Mutations in a minibinder against a DUF3830 family protein

The target was a DUF3830 family protein from Deinococcaceae: MLLTFRFGDEVLRADLDPANAPRTCEALTGALVEPVRIRVKHAMFTGPEMSMQLPHDRYAHLLEVPQEAATILPQPGQVLFTPLPAYVWPGARTPILDLGLYYGPHARTFFPVGWLPGNAFARVRPEDFEAMRRIGAGLLDTGARDVELTVQGR

The starting design was a helical minibinder of 82 residues: MSKRRITKEEVKELKRVFNENFGYNQDTINERPEELITQRQFERLVLSVVPGFETAADFWDAYEEAARELSNDPELRELLFR

Folding the sequences together gives this model.
């Protein structure tokens, strides 16, 4: 089963890892029954991360996904899911359903409020790493960029 | 060039500054994307708050090292879980 990230005419393909993150994979595949169009921004604190948020109102049930395969030191190509309740810090007025695609080395999930481990539930295919690094590095110079998420191979 | 290390007190100040900007950006990305600053613009702000780094890359290397050291600091771990 595959999670794809479409950036215009470029697609990054991530294979889900239900052996290590079964509940995360089940919840996300059950929730993402149709393509989801959202925005991606370069992460502020974690290093080489493309940060995306699922709409908290539509996907609020994903807040119940427990920590599994959780890491604070994500590796290149890993996709992390981090559900956080509203007001995890003063400026977070709504729940946060973060999808982090880590595109390079030396990432750490060290946020202003401390360490927040994420569920490593998918990994970008090695064939897509060159495009992944280029897209991720390009985000350093942009604000938000459009991305379409699709689950394939159900 | 300088082999500047970020001190524990500087990390505390950075967490305050980051927290002020982190919540704003997370709320803003899908609602008001035109108000987002770029990561490069954010890095210029950070370098102005914690002077002594020539480049953002040097800062992030030092921050990564400091963050790893803080993962084992009982005082800060206790503050995060209050």
């Amino acid at each position: 089963m595959l999670l794809t990230f479409r950036f215009g005419d470029e697609v990054l393909r991530a294979d889900l890892d239900p052996a290590n993150a079964p509940r995360t994979c089940e919840a996300l595949t059950g929730a993402l029954v149709e393509p989801v169009r959202i925005r991606v921004k370069h992460a502020m604190f974690t290093g080489p991360e493309m940060s995306m948020q699922l709409p908290h109102d539509r996907y609020a049930h994903l807040l119940e996904v427990p920590q599994e395969a959780a890491t604070i030191l994500p590796q290149p190509g890993q996709v992390l899911f981090t559900p956080l309740p509203a007001y995890v810090w003063p400026g977070a007025r709504t729940p946060i359903l973060d999808l982090g695609l880590y595109y390079g080395p030396h990432a750490r999930t060290f946020f202003p409020v401390g360490w927040l481990p994420g569920n490593a539930f998918a990994r970008v295919r090695p064939e897509d790493f060159e495009a992944m690094r280029r897209i991720g590095a390009g985000l350093l110079d942009t604000g938000a960029r459009d991305v379409e998420l699709t689950v394939q191979g159900r | 060039m300088s082999k500047r290390r970020i001190t524990k007190e500087e990390v505390k100040e950075l967490k305050r500054v980051f927290n002020e900007n982190f919540g704003y950006n997370q709320d803003t990305i899908n609602e008001r994307p035109e108000e987002l600053i770029t990561q490069r613009q954010f890095e210029r702000l950070v370098l102005s708050v914690v002077p002594g780094f020539e480049t953002a890359a040097d800062f992030w290397d030092a921050y990564e090292e400091a963050a790893r050291e803080l993962s084992n600091d009982p005082e800060l771990r206790e503050l995060l879980f209050r």

The site was made mostly of target loops. Met44, Phe45, Trp89 and the stretch from Phe110 to Trp115 offered a hydrophobic surface to binder helices 1 and 3, while the target's Leu140 and Asp141 met the start of binder helix 2. All structures and binding outcomes here were predicted, not measured.

The R40D mutant was predicted to bind far worse than the starting design. Binder Arg40, in helix 2, had rested against the target's Leu140 and formed a salt bridge with Asp141. The mutant could not be placed reliably, probably because aspartate set one negative charge against another.

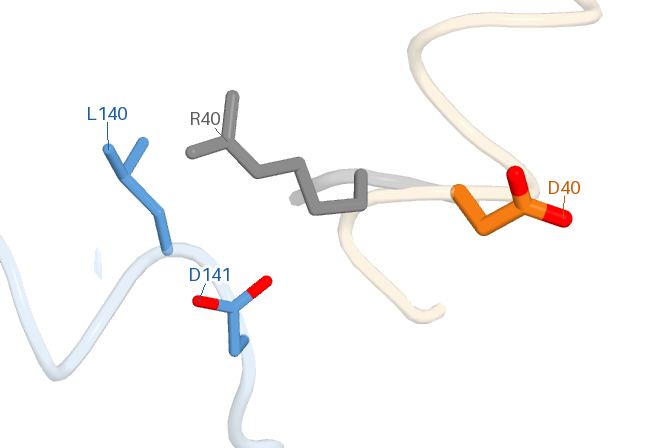
R40D beside target Leu140 and Asp141, with the old side chain in gray, the new one in orange and target residues in blue. Throughout, dashed lines are the polar contacts of just the one model drawn; the description keeps to bonds found in a majority of the models.

F18L was expected to hurt, and the starting design was kept. In helix 1, binder Phe18 had packed against the target's Phe45 and Pro112, and with leucine no convincing complex emerged. Leucine is also hydrophobic, so what it lacked may have been the reach and flat face of the ring.

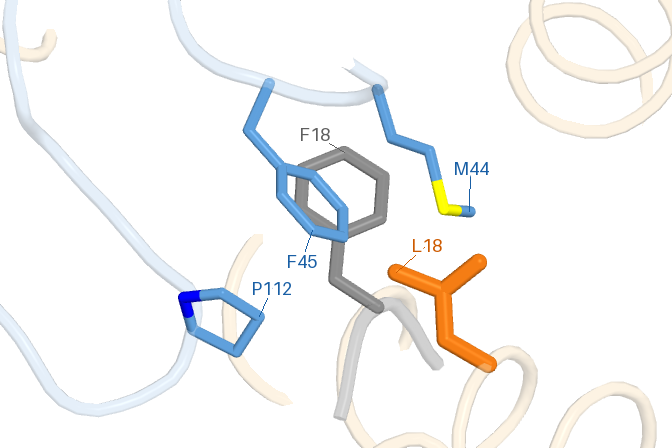
F18L with target Met44, Phe45 and Pro112.

With N25S/A67Y, predicted binding was stronger, and this mutant became the working design. Binder Ala67, in helix 3, had touched the target's Phe110 and Trp115; tyrosine lay against Phe110 and Gly114 and hydrogen-bonded to the backbone of Val113. In helix 1, binder Ser25 only grazed the target's Met44, where asparagine had packed. Tyrosine suits a loop offering both nonpolar surface and exposed backbone, but this comparison could not divide the credit.

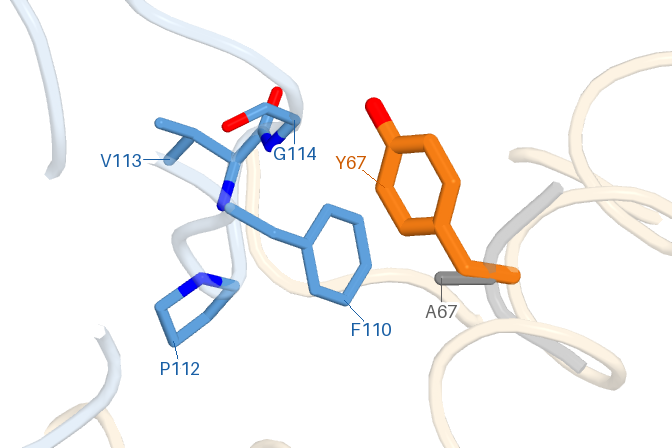
A67Y with target Phe110, Pro112, Val113 and Gly114.

N21R/D27E was predicted to be strongly deleterious and was dropped. Both helix 1 positions had been peripheral, with binder Asn21 brushing the target's Met44 and binder Asp27 its Gly91 and Arg93. The mutant had no dependable binding mode, a loss that such faint contacts did not explain.

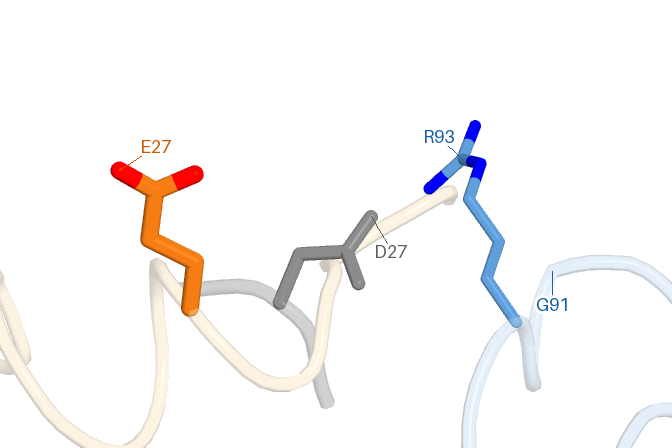
D27E near target Gly91 and Arg93.

For E64N, the predicted effect was large and negative. In the working design, Glu64 of helix 3 formed a salt bridge with the target's Arg108 and lay across Phe110 and Trp115. Asparagine gave no reliable complex. Being shorter and uncharged, it presumably could neither pair with the arginine nor cover the rings.

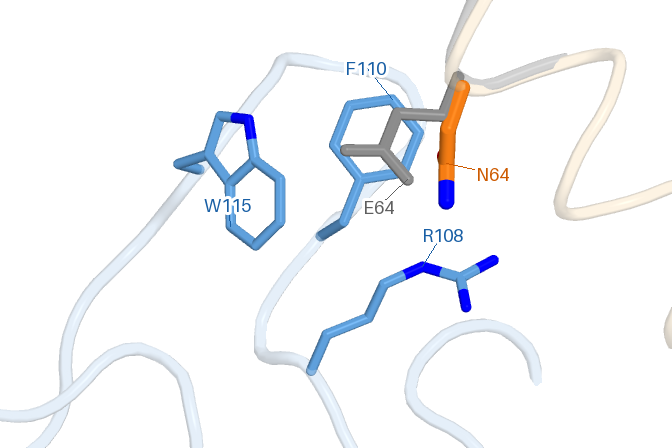
E64N with target Arg108, Phe110 and Trp115.

E64P was predicted to bind worse, so glutamate stayed. Binder Pro64 made no consistent target contact, and packing was lost between binder Phe18, Phe22 and Tyr67 and the target's Pro112, Trp89 and Gly114, respectively, although Phe22 picked up the target's Met44. Proline may have distorted helix 3. The contacts did not show why it cost less than asparagine.

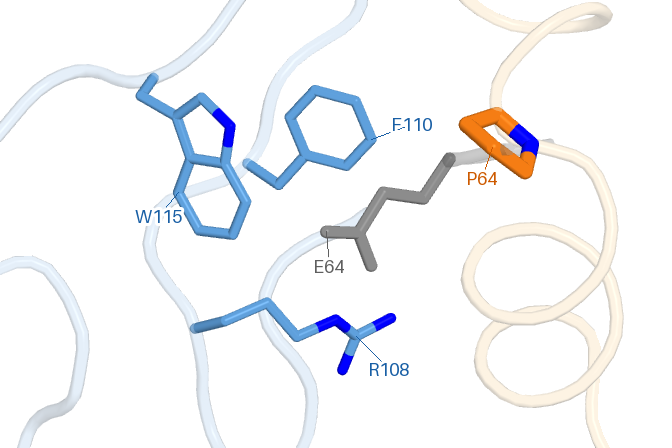
E64P with target Arg108, Phe110 and Trp115.

R82L was predicted to be neutral and was not carried forward. The binder's last residue only skimmed the target's Pro90, whether arginine or leucine, which suggested that its charge mattered little.

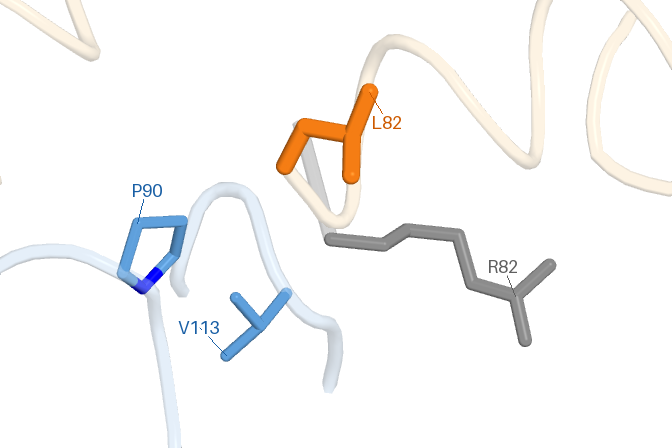
R82L near target Pro90 and Val113.

Predicted binding was much weaker for F18Y/I29V, which was set aside. Binder Phe18 had sat against the target's Phe45 and Pro112, and binder Ile29 against Arg39 and Lys41 on a target strand. The mutant's placement was uncertain. A hydroxyl may have been unwelcome in the hydrophobic patch, or valine too short for the strand, but neither mutation was tried alone.

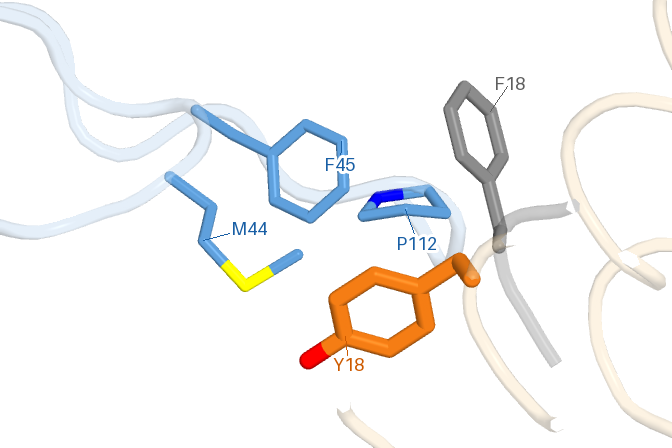
F18Y with target Met44, Phe45 and Pro112.

R82W left predicted binding about the same, and the working design stood. Tryptophan at the binder's terminus packed against the target's Val113, where arginine had merely brushed Pro90. An added contact on a presumably mobile chain end seemed to be worth little.

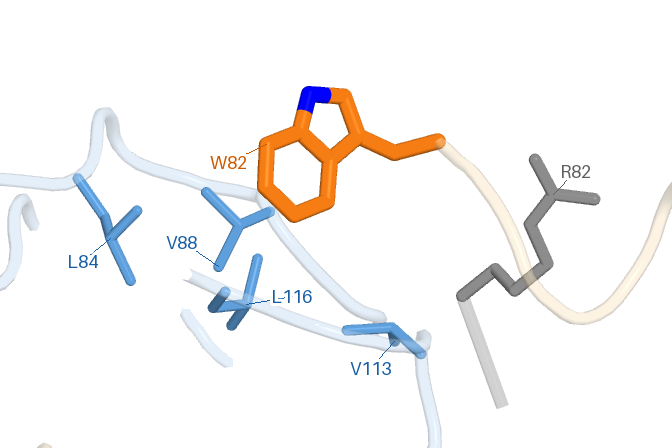
R82W with target Leu84, Val88, Val113 and Leu116.

A56Y was expected to help and joined the working design. Binder Ala56, in helix 3, had made no lasting contact, whereas tyrosine hydrogen-bonded to the backbone of the target's Met44. Binder Asn19, Phe22 and Asn30 also gained packing against the target's Pro90, Met44 and Ile38, respectively. The long side chain apparently carried its hydroxyl across a gap that alanine could not span.

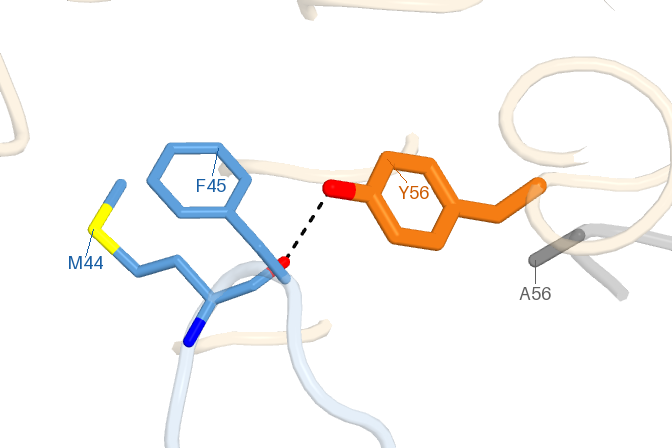
A56Y beside target Met44 and Phe45.

G23A/Q39W/Y67A/F81S was predicted to bind far worse and was discarded. Binder Gly23 had been close to the target's Gly91 and Ala92, and binder Gln39 had packed against His42, Met44 and Leu140. Binder Tyr67 and Phe81, the latter in helix 4, had both covered the target's Val113. Stripping those rings from a hydrophobic loop was a plausible cause, but with simultaneous mutations and no trustworthy complex, the blame could not be assigned.

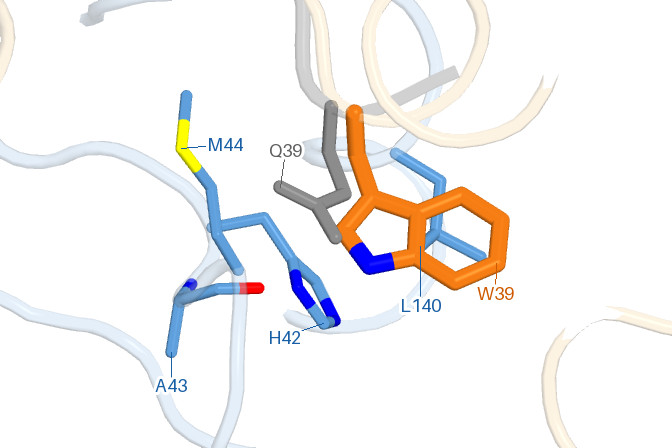
Q39W with target His42, Ala43, Met44 and Leu140.

On its own, Q39W was predicted to be beneficial, and it entered the working design. In helix 2, tryptophan kept glutamine's packing against the target's His42, Met44 and Leu140, while its hydrogen bond went to the backbone of Ala43 instead of Met44. Binder Phe81 also gained contact with the target's Trp89, Pro90 and Pro112. The indole may have filled this spot more fully while still donating a hydrogen bond. The previous loss therefore probably involved the accompanying mutations.

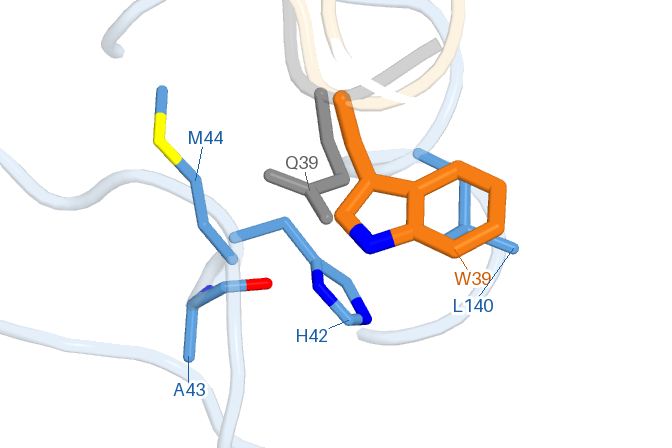
Q39W among target His42, Ala43, Met44 and Leu140.

The reversion S25N had a strongly negative predicted effect, so serine was retained. Neither residue held a steady target contact, but farther along helix 1, binder Gln26, Ile29 and Asn30 lost packing against the target's Trp89, Gln53 and Ile38, respectively. The effect looked indirect, perhaps a change in how the helix sat in this particular sequence.

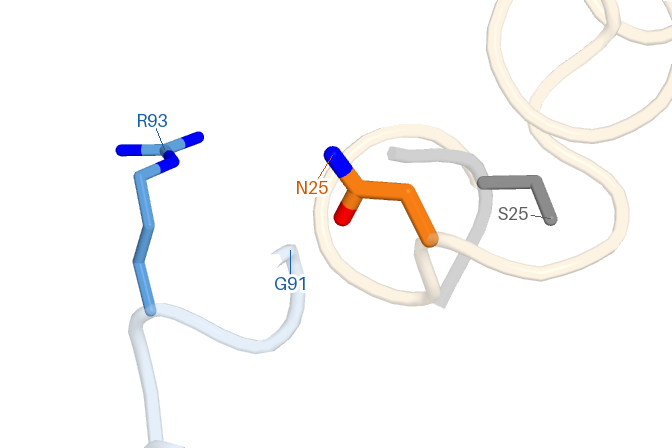
S25N with target Gly91 and Arg93.

G23A/N30L/Y56A/W60Y was expected to hurt badly and was not kept. Binder Trp60, in helix 3, had hydrogen-bonded to the backbone of the target's Phe45 and packed against Phe45, Phe110, Phe111 and Pro112; tyrosine kept only the Phe45 packing. Binder Ala56 lost the bond to the target's Met44. Binder Leu30 traded hydrogen bonds to the backbone of target Arg39 and Gln53 for packing against Gln53 and Pro55, and binder Ala23 touched the target's Gly91. The new nonpolar contacts apparently could not repay these losses, though no single mutation could be blamed.

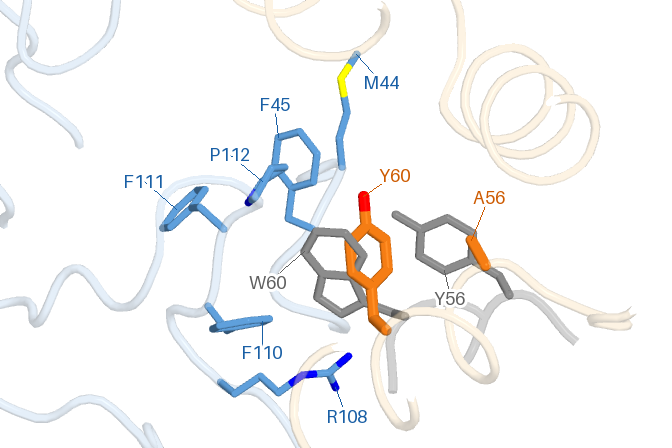
W60Y and Y56A with target Met44, Phe45, Arg108, Phe110, Phe111 and Pro112.

With F22W, predicted binding was weaker, and phenylalanine stayed. Binder Phe22, in helix 1, had lain against the target's Phe45 and Trp89, and tryptophan added Met44, Phe111 and Pro112. However, binder Gln26 lost the target's Ile96, and binder Phe81 lost Trp89 and Pro90. The larger ring may have won its contacts by displacing other parts of the interface.

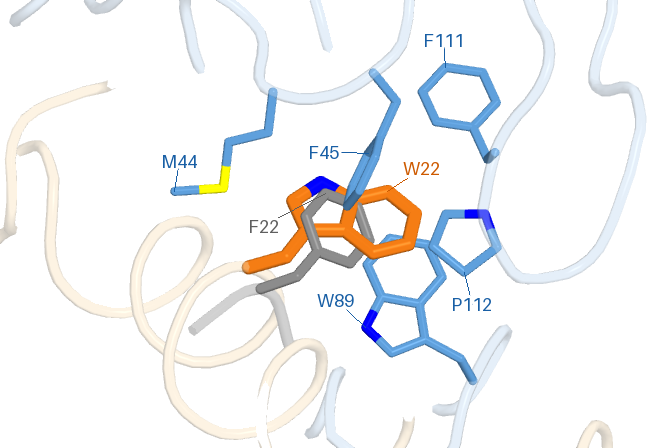
F22W with target Met44, Phe45, Trp89, Phe111 and Pro112.

S25N/E64M was predicted to bind much worse, leaving the working design unchanged. Binder Met64 still covered the target's Phe110 and Trp115 but could not form the salt bridge with Arg108. Binder Asn25 packed against the target's Lys41, which binder Leu36 no longer touched. Binder Tyr67 lost its hydrogen bond to target Val113, while binder Asp27 gained a salt bridge with target Arg93. Since S25N alone had been very costly, methionine's share was unclear.

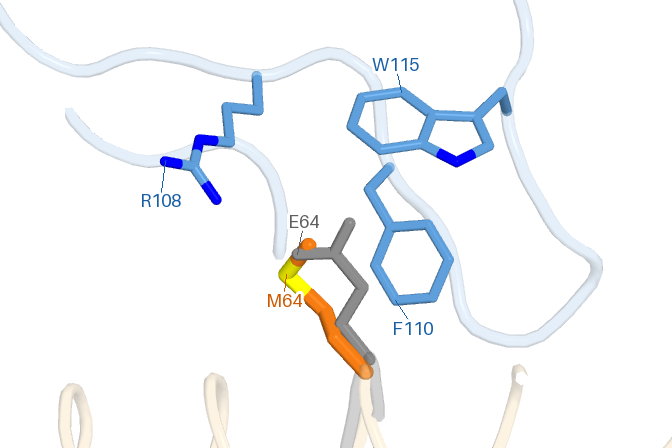
E64M with target Arg108, Phe110 and Trp115.

K15L/S25N/W39Q/E64M was predicted to bind better and became the working design. In helix 1, binder Leu15 just reached the target's Pro112, where lysine had made no stable contact, and binder Asn25 grazed Lys41 and Met44. Binder Gln39 kept tryptophan's packing partners and hydrogen-bonded to the backbone of target Ala43 and Met44, with a main-chain bond to Leu140 as well. Binder Met64 lay against the target's Arg108, Phe110 and Trp115. Elsewhere, binder Phe22 and Ile29 gained the target's Ile96 and Ala144, respectively, while binder Gln26 let go of Gln53, Trp89 and Ile96.

Only K15L/W39Q separated this mutant from the preceding one, so that pair together reversed the outcome. K15L was never tried alone, and single mutations had favored both Ser25 and Trp39. The contacts did not fully explain the reversal, which suggested that these preferences depended on the surrounding sequence.

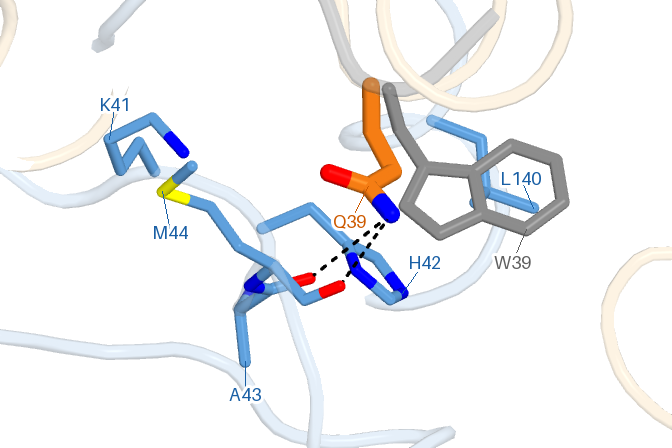
W39Q with target Lys41, His42, Ala43, Met44 and Leu140.

That mutant was the best design overall, predicted to bind far better than the start and with a confidently modelled interface. Its net mutations were K15L/A56Y/E64M/A67Y, giving the sequence: MSKRRITKEEVKELLRVFNENFGYNQDTINERPEELITQRQFERLVLSVVPGFETYADFWDAYMEAYRELSNDPELRELLFR

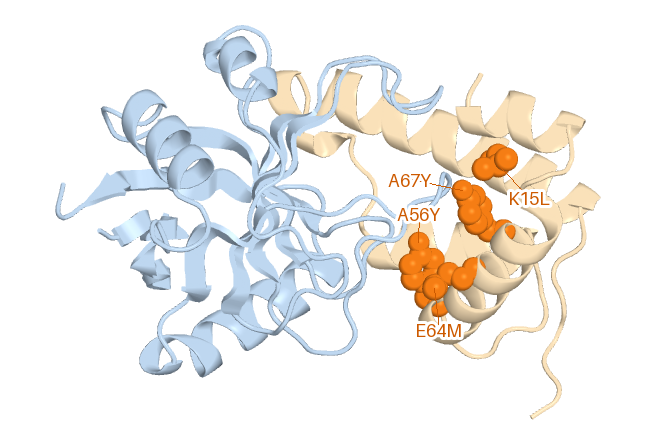
The whole final complex, with the target in pale blue, the binder in pale orange and side chains that differ from the start as orange spheres.

Taken together, the predictions favored a binder that covered the target's hydrophobic loops with aromatic rings: phenylalanines at 18 and 22 and tryptophan at 60 around target Phe45, and tyrosines at 56 and 67 reaching the backbone of target Met44 and Val113. Binder position 40 was best left as arginine, facing target Asp141. Position 39 suited a side chain that both packed and hydrogen-bonded to backbone, glutamine or tryptophan according to context. Position 64 suited one long enough to lie across target Phe110 and Trp115, either glutamate or, in the final combination, methionine.

The predictions argued against aspartate at binder position 40, leucine at 18, a bulkier ring at 22, and asparagine or proline at 64, and they were indifferent to the changes at 82. Replacing Ser25 with asparagine was tolerated only alongside Leu15, Gln39 and Met64, so those residues were favored as a set.